# Shaping a helical minibinder against a Hydra TRAF6-like protein

The target is TNF receptor-associated factor 6-A-like from Hydra vulgaris, represented here by a sequence that may be one domain of the protein.

Target sequence: MESSDLEKYGGYNAQFLHELLDDYECPVCSMALREPVLTLCGHRLCFSCSEEIKKRNYGVLVCPLDKTILNSEKVFPDKFTERAILQLKVKCDNFLKSCQWTGELKTIN

Starting binder, 66 residues: SEEERKRMYREAIILYRILGGMIKEVRKLLREAEDPNGPESIRNRRILSALRDIRFDVFFLILALN

Structure prediction before any mutation:
Amino acid sequence: MESSDLEKYGGYNAQFLHELLDDYECPVCSMALREPVLTLCGHRLCFSCSEEIKKRNYGVLVCPLDKTILNSEKVFPDKFTERAILQLKVKCDNFLKSCQWTGELKTIN
Amino acid sequence: SEEERKRMYREAIILYRILGGMIKEVRKLLREAEDPNGPESIRNRRILSALRDIRFDVFFLILALN
């Protein structure tokens, strides 16, 4: 089943088996990075969060951590981080009571 | 004044962090929910959506205060 309207932007709202590394957390939505982009100033955010910042800021992307103004030449898809996050182990929503399944994030996305 | 602006900036940063913690807590409740389609989970998803929207607004407040 597809996600609810709550996931039109933002990262993965999954139950990770282990604590999520800080580098894999989006500073905008506080979730695991979905389609991460890497900024020239060295920070990562979800693609959809970067688009939402632009939508709310007159088409101008600003880095949420250091306020650097970022045009399209200063933002890059981060396929390495995307692949790493999709390989992280997750569990089903009711792991302790009704479901013992675990698996990689990419299998439920 | 410059001093008042700096105080409001620091307070906005604190608010941003508080909202981040609240978001993490609601995400935990959703992960641990016994019934992911029950009324508590539905309410928590609405709460999460609201918290994320508020946090976006606080981010732009921080930009304005800088």

The target site consists mostly of loops, with a helical stretch alongside. It mixes nonpolar residues such as V28, M31 and V62 with polar and charged ones such as N13, E25, R56 and K67.

All structures and binding outcomes here are computed, and none is measured. Each step makes one or two replacements in the best binder so far, called the parent.

## Step 1. D57→T

Threonine replaces an aspartate in the binder's second helix. The parent has no reliably placed complex, so D57 has no assignable partners. The variant should bind about as avidly as the parent. Its placement is still uncertain, and D57 stays.

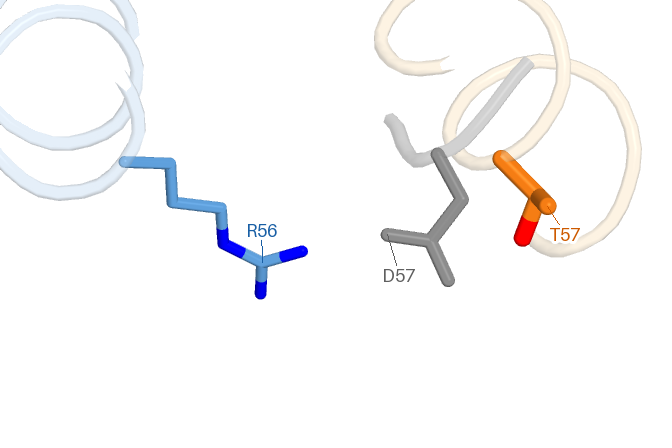
D57→T near target R56, with the old side chain gray, the new one orange and the target blue. In every panel, a dashed line is a polar contact in that particular model; the discussion ignores those that don't recur across predictions.

## Step 2. R46→L

Binder R46, also in helix 2 and without known partners, becomes a nonpolar leucine. The prediction amounts to a neutral change. No definite binding mode emerges, and the parent stands.

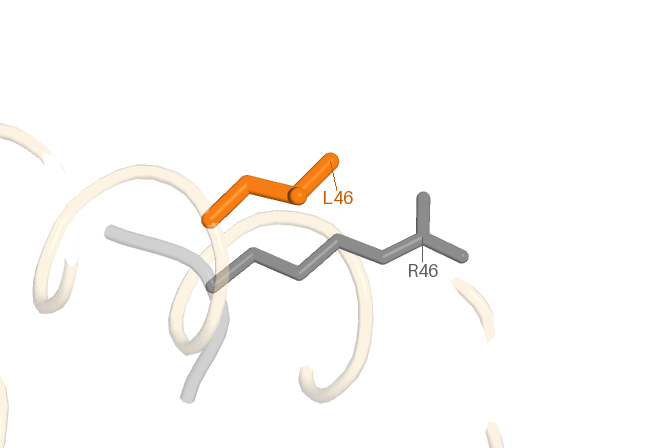
R46→L, with no target residue near enough to draw.

## Step 3. E34→S

Serine replaces a glutamate in the binder's loop, whose contacts are likewise undefined. E34→S is predicted to be neutral for binding. The docking remains unresolved, and the replacement is dropped.

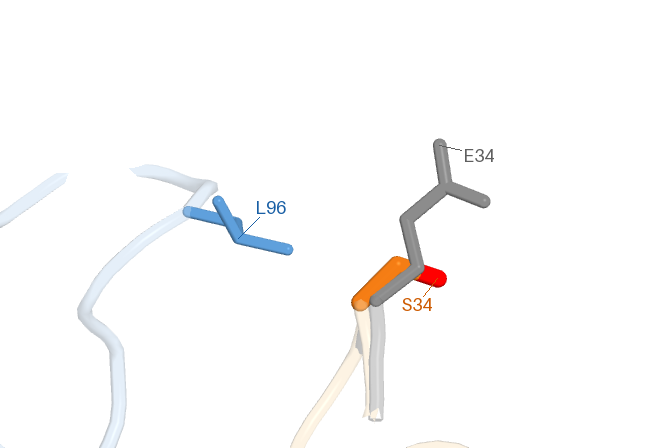
E34→S near target L96, with the old binder laid onto the new pose.

## Step 4. R27→H and R52→Q

Two binder arginines without assignable contacts change together, R27 in helix 1 and R52 in helix 2. The pair is computed to be strongly affinity-enhancing, and this design becomes the parent.

The binder now takes a defined position. Its H27 forms a hydrogen bond involving backbone with target N13 and rests against N13 and M31, while its Q52 lies against target Y9. Shorter, largely uncharged side chains may fit where arginines could not, but neither replacement can be credited alone.

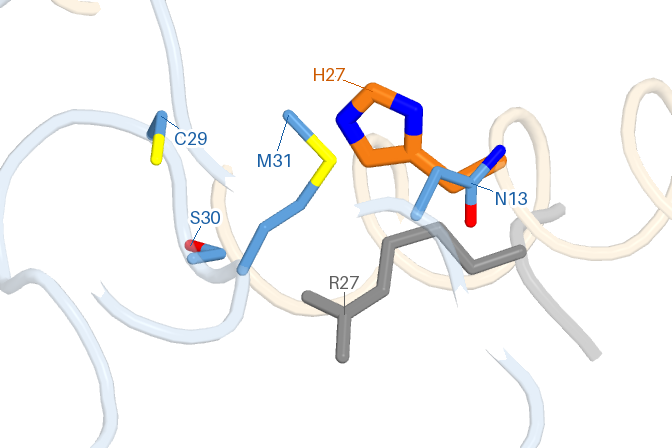
R27→H among target N13, C29, S30 and M31.

## Step 5. F60→M

Binder F60, in helix 2, leans on target R56 and N57. With methionine there, the binder should bind far less avidly than the parent, so F60 stays.

M60 keeps both neighbors, and binder D53 and D57 gain polar contacts with target R56. However, binder R31 loses its packing against target N13, and binder R55 its hydrogen bond to target P27. A flat ring may brace the interface better than a flexible chain.

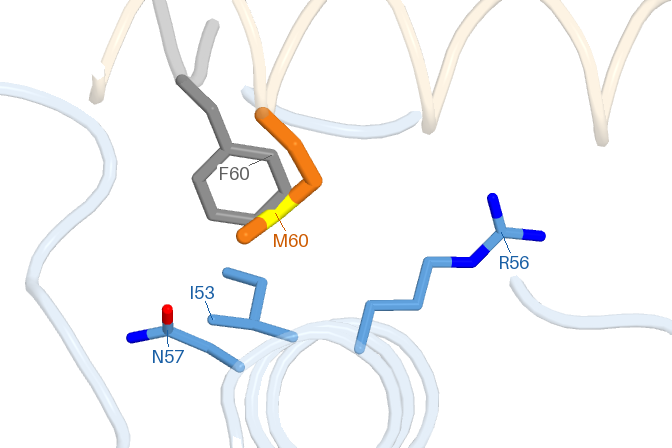
F60→M beside target I53, R56 and N57.

## Step 6. F59→Y and L63→I

In binder helix 2, F59 contacts target P64, and L63 contacts target V62 and K67. Replacing them with tyrosine and isoleucine is a neutral change in the prediction, and neither is kept.

Y59 adds contact with target I53 and V62, including a hydrogen bond to the V62 backbone, while I63 keeps the leucine's partners. The new bond may only repay the cost of stripping water from the hydroxyl.

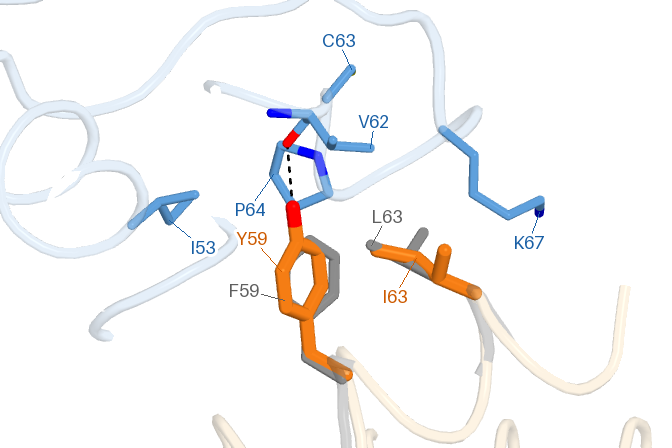
F59→Y and L63→I with target I53, V62, C63, P64 and K67.

## Step 7. H27→F

Phenylalanine replaces the binder histidine that sits against target N13 and M31. H27→F is predicted to be highly unfavorable for binding, and histidine remains.

F27 preserves those contacts, backbone hydrogen bond included, and the binder even gains packing elsewhere. The contacts thus leave the loss unexplained, though a smaller, polar ring may better suit this partly polar surface.

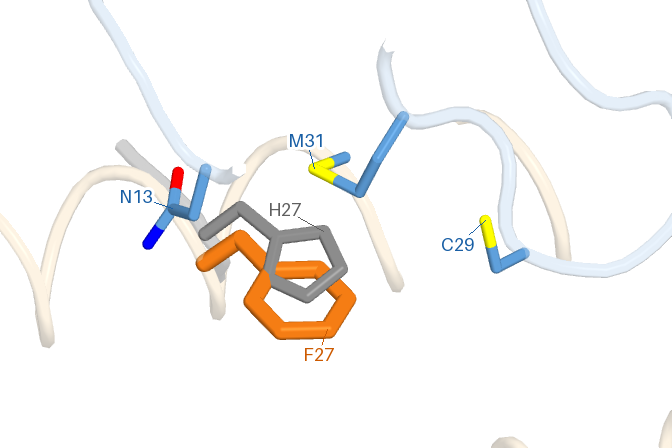
H27→F beside target N13, C29 and M31.

## Step 8. Q52→W

Binder Q52, which rests on target Y9, becomes tryptophan. The replacement is modelled as affinity-reducing and is discarded.

W52 lies against target C29 and C49 instead, and binder F56 also loses touch with target Y9, although binder F59 gains target V62. The bulky ring probably disturbs the fit around the target tyrosine.

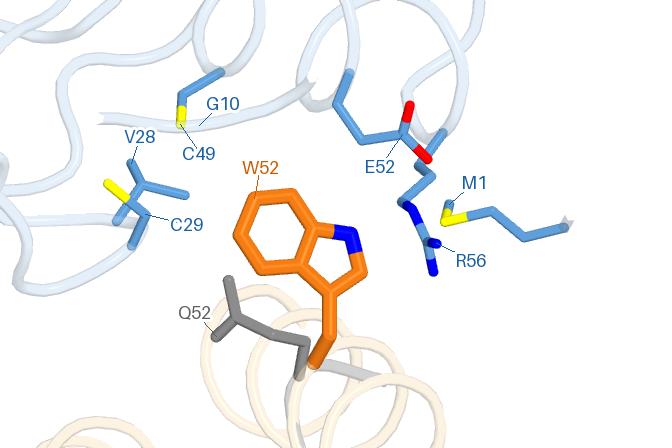
Q52→W amid target residues including V28, C29, C49 and E52.

## Step 9. R55→E

Binder R55, in helix 2, hydrogen-bonds to the backbone of target P27 and V28. The binder with R55→E should bind less avidly than the parent, which is retained.

E55 only grazes target V28. The likely reason is that arginine donates hydrogen bonds to backbone carbonyls, which a carboxylate cannot do.

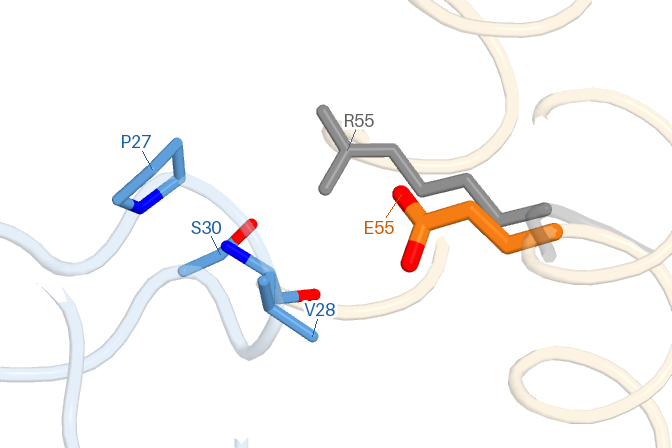
R55→E beside target P27, V28 and S30.

## Step 10. R31→F

Binder R31, in helix 1, hydrogen-bonds to target N13 and lies along N13, A14 and Q15. Phenylalanine here is a large predicted setback and is not kept.

F31 still meets target A14 and Q15 and adds D93, but no longer engages N13. Extra nonpolar surface apparently cannot substitute for that polar link.

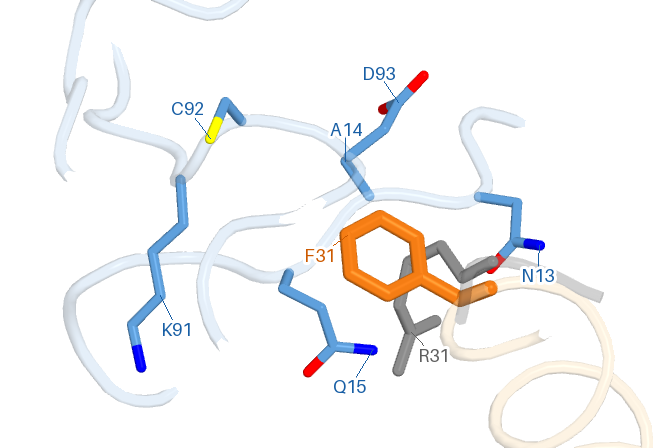
R31→F with target residues including N13, A14, Q15 and D93.

## Step 11. R31→M and F56→W

Methionine replaces binder R31, the partner of target N13 through Q15. Tryptophan replaces binder F56, which nestles among target Y9, V28, E52, I53 and R56. The pair is expected to be unfavorable for binding, so the parent stands.

W56 keeps the same neighbors, but M31 merely brushes target E2, and the binder shifts. Despite new contacts elsewhere, binder K24 loses its salt bridge to target E25, and binder H27 parts from target N13. Losing arginine may again matter, but its effect cannot be separated from that of the larger ring.

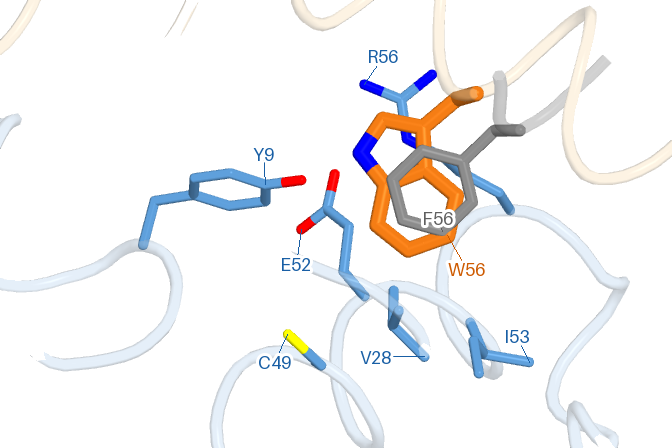
F56→W among target Y9, V28, C49, E52, I53 and R56.

## Step 12. K24→Y

Binder K24, in helix 1, forms a salt bridge with target E25 and touches target S30. Tyrosine here is computed to be strongly affinity-reducing, and lysine stays.

The variant can no longer be placed reliably on the target, which suggests that the charge pair helps to orient the binder.

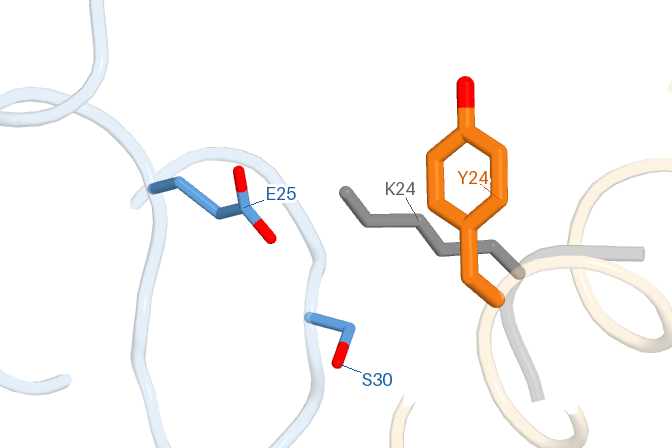
K24→Y near target E25 and S30.

## Step 13. E34→P

Binder E34, in the loop, makes no lasting contact with the target. The binder with E34→P should bind more avidly than the parent, and it takes over that role.

P34 makes only glancing contact with target F95, so the benefit may come from proline stiffening the loop. The earlier serine offers little comparison, because its parent had no settled binding mode.

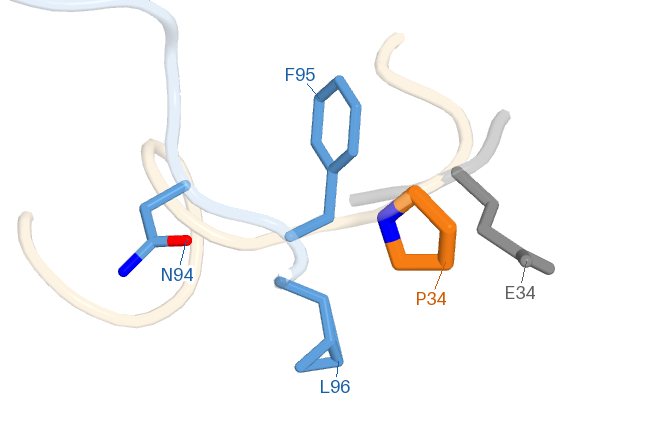
E34→P near target N94, F95 and L96.

## Step 14. R17→E

This replacement reverses the charge of binder R17, a helix 1 residue with no consistent target partner. The prediction is an improvement, and E17 is carried forward.

Glutamate has no consistent partner either, so direct contacts do not explain the gain. A better charge balance, within the binder or toward the target, is one possibility.

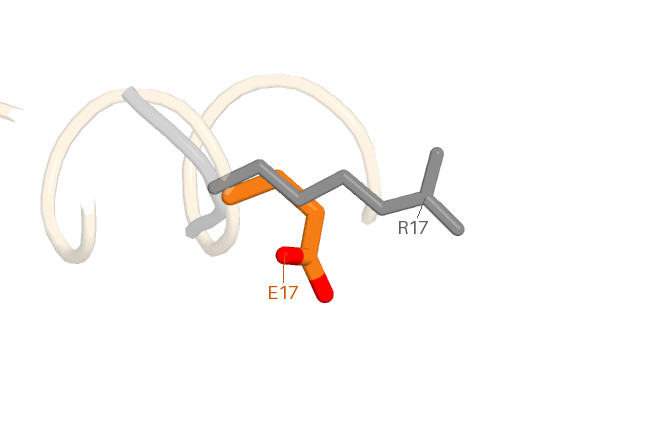
R17→E, with no target residue within drawing distance.

## Step 15. L30→S

Binder L30, in helix 1, lightly brushes target N13. Serine in its place is predicted to be neutral for binding and is not adopted.

S30 meets N13 just as lightly, and binder R45 gains contact with target L6. This side chain seems to contribute little to recognition.

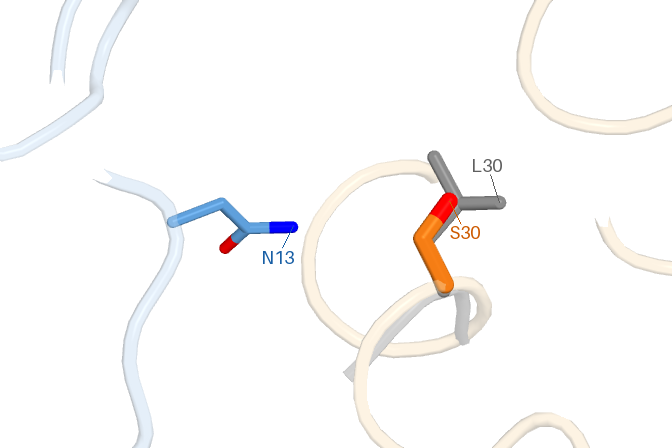
L30→S beside target N13.

## Step 16. I62→Q

Binder I62, in helix 2, scarcely reaches target K67. I62→Q is modelled as affinity-enhancing and is kept.

Q62 both lies against K67 and hydrogen-bonds to it, plausibly because its amide oxygen offers the acceptor that isoleucine lacks. Binder Y16, E32 and R55 also gain hydrogen bonds to target P27, N94 and S30, respectively, which may contribute. Meanwhile, the binder's own Y9 loses its bond to target K67, and its H27 loses contact with target S30.

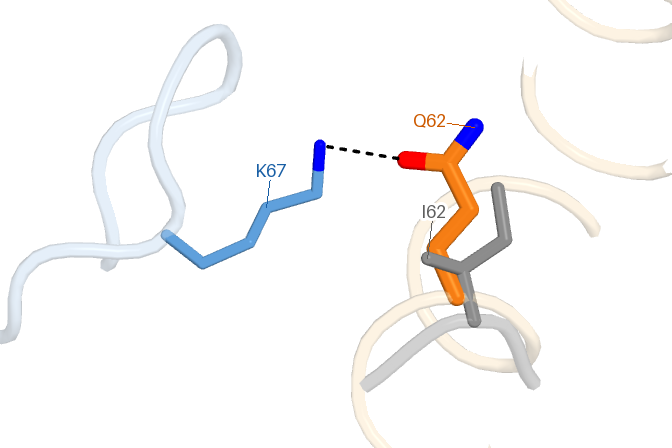
I62→Q beside target K67.

## The resulting design and what the target favors

The best design carries R17→E, R27→H, E34→P, R52→Q and I62→Q. It is predicted to bind far better than the starting binder, with a confidently modelled interface.

Final sequence: SEEERKRMYREAIILYEILGGMIKEVHKLLREAPDPNGPESIRNRRILSALQDIRFDVFFLQLALN

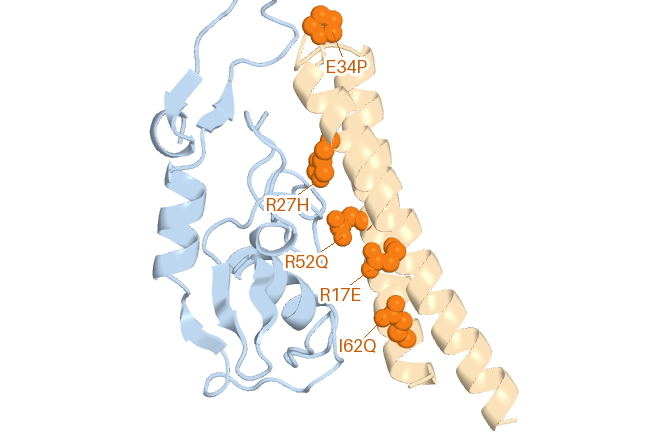
The final complex, with the target pale blue, the binder pale orange and side chains that differ from the start as orange spheres.

On binder helix 1, the predictions favor polar recognition: lysine at 24 for target E25, histidine at 27 against target N13 and M31, and arginine at 31 to hydrogen-bond with N13. Away from the main contacts, they prefer glutamate at 17 and proline at loop position 34.

On helix 2, they favor a hydrophobic face of F56, F59, F60 and L63, covering the target's helix and its V62 to K67 loop. Polar binder residues border that face: glutamine at 52 beside target Y9, aspartate at 53 paired with target R56, a donor such as arginine at 55 for the target's P27 and V28 backbone, and an amide at 62 for target K67.

The same predictions argue against tyrosine at binder position 24, phenylalanine at 27 or 31, tryptophan at 52, an acid at 55 and methionine at 60. Matching the site's polar groups appears to serve a binder better than adding aromatic bulk.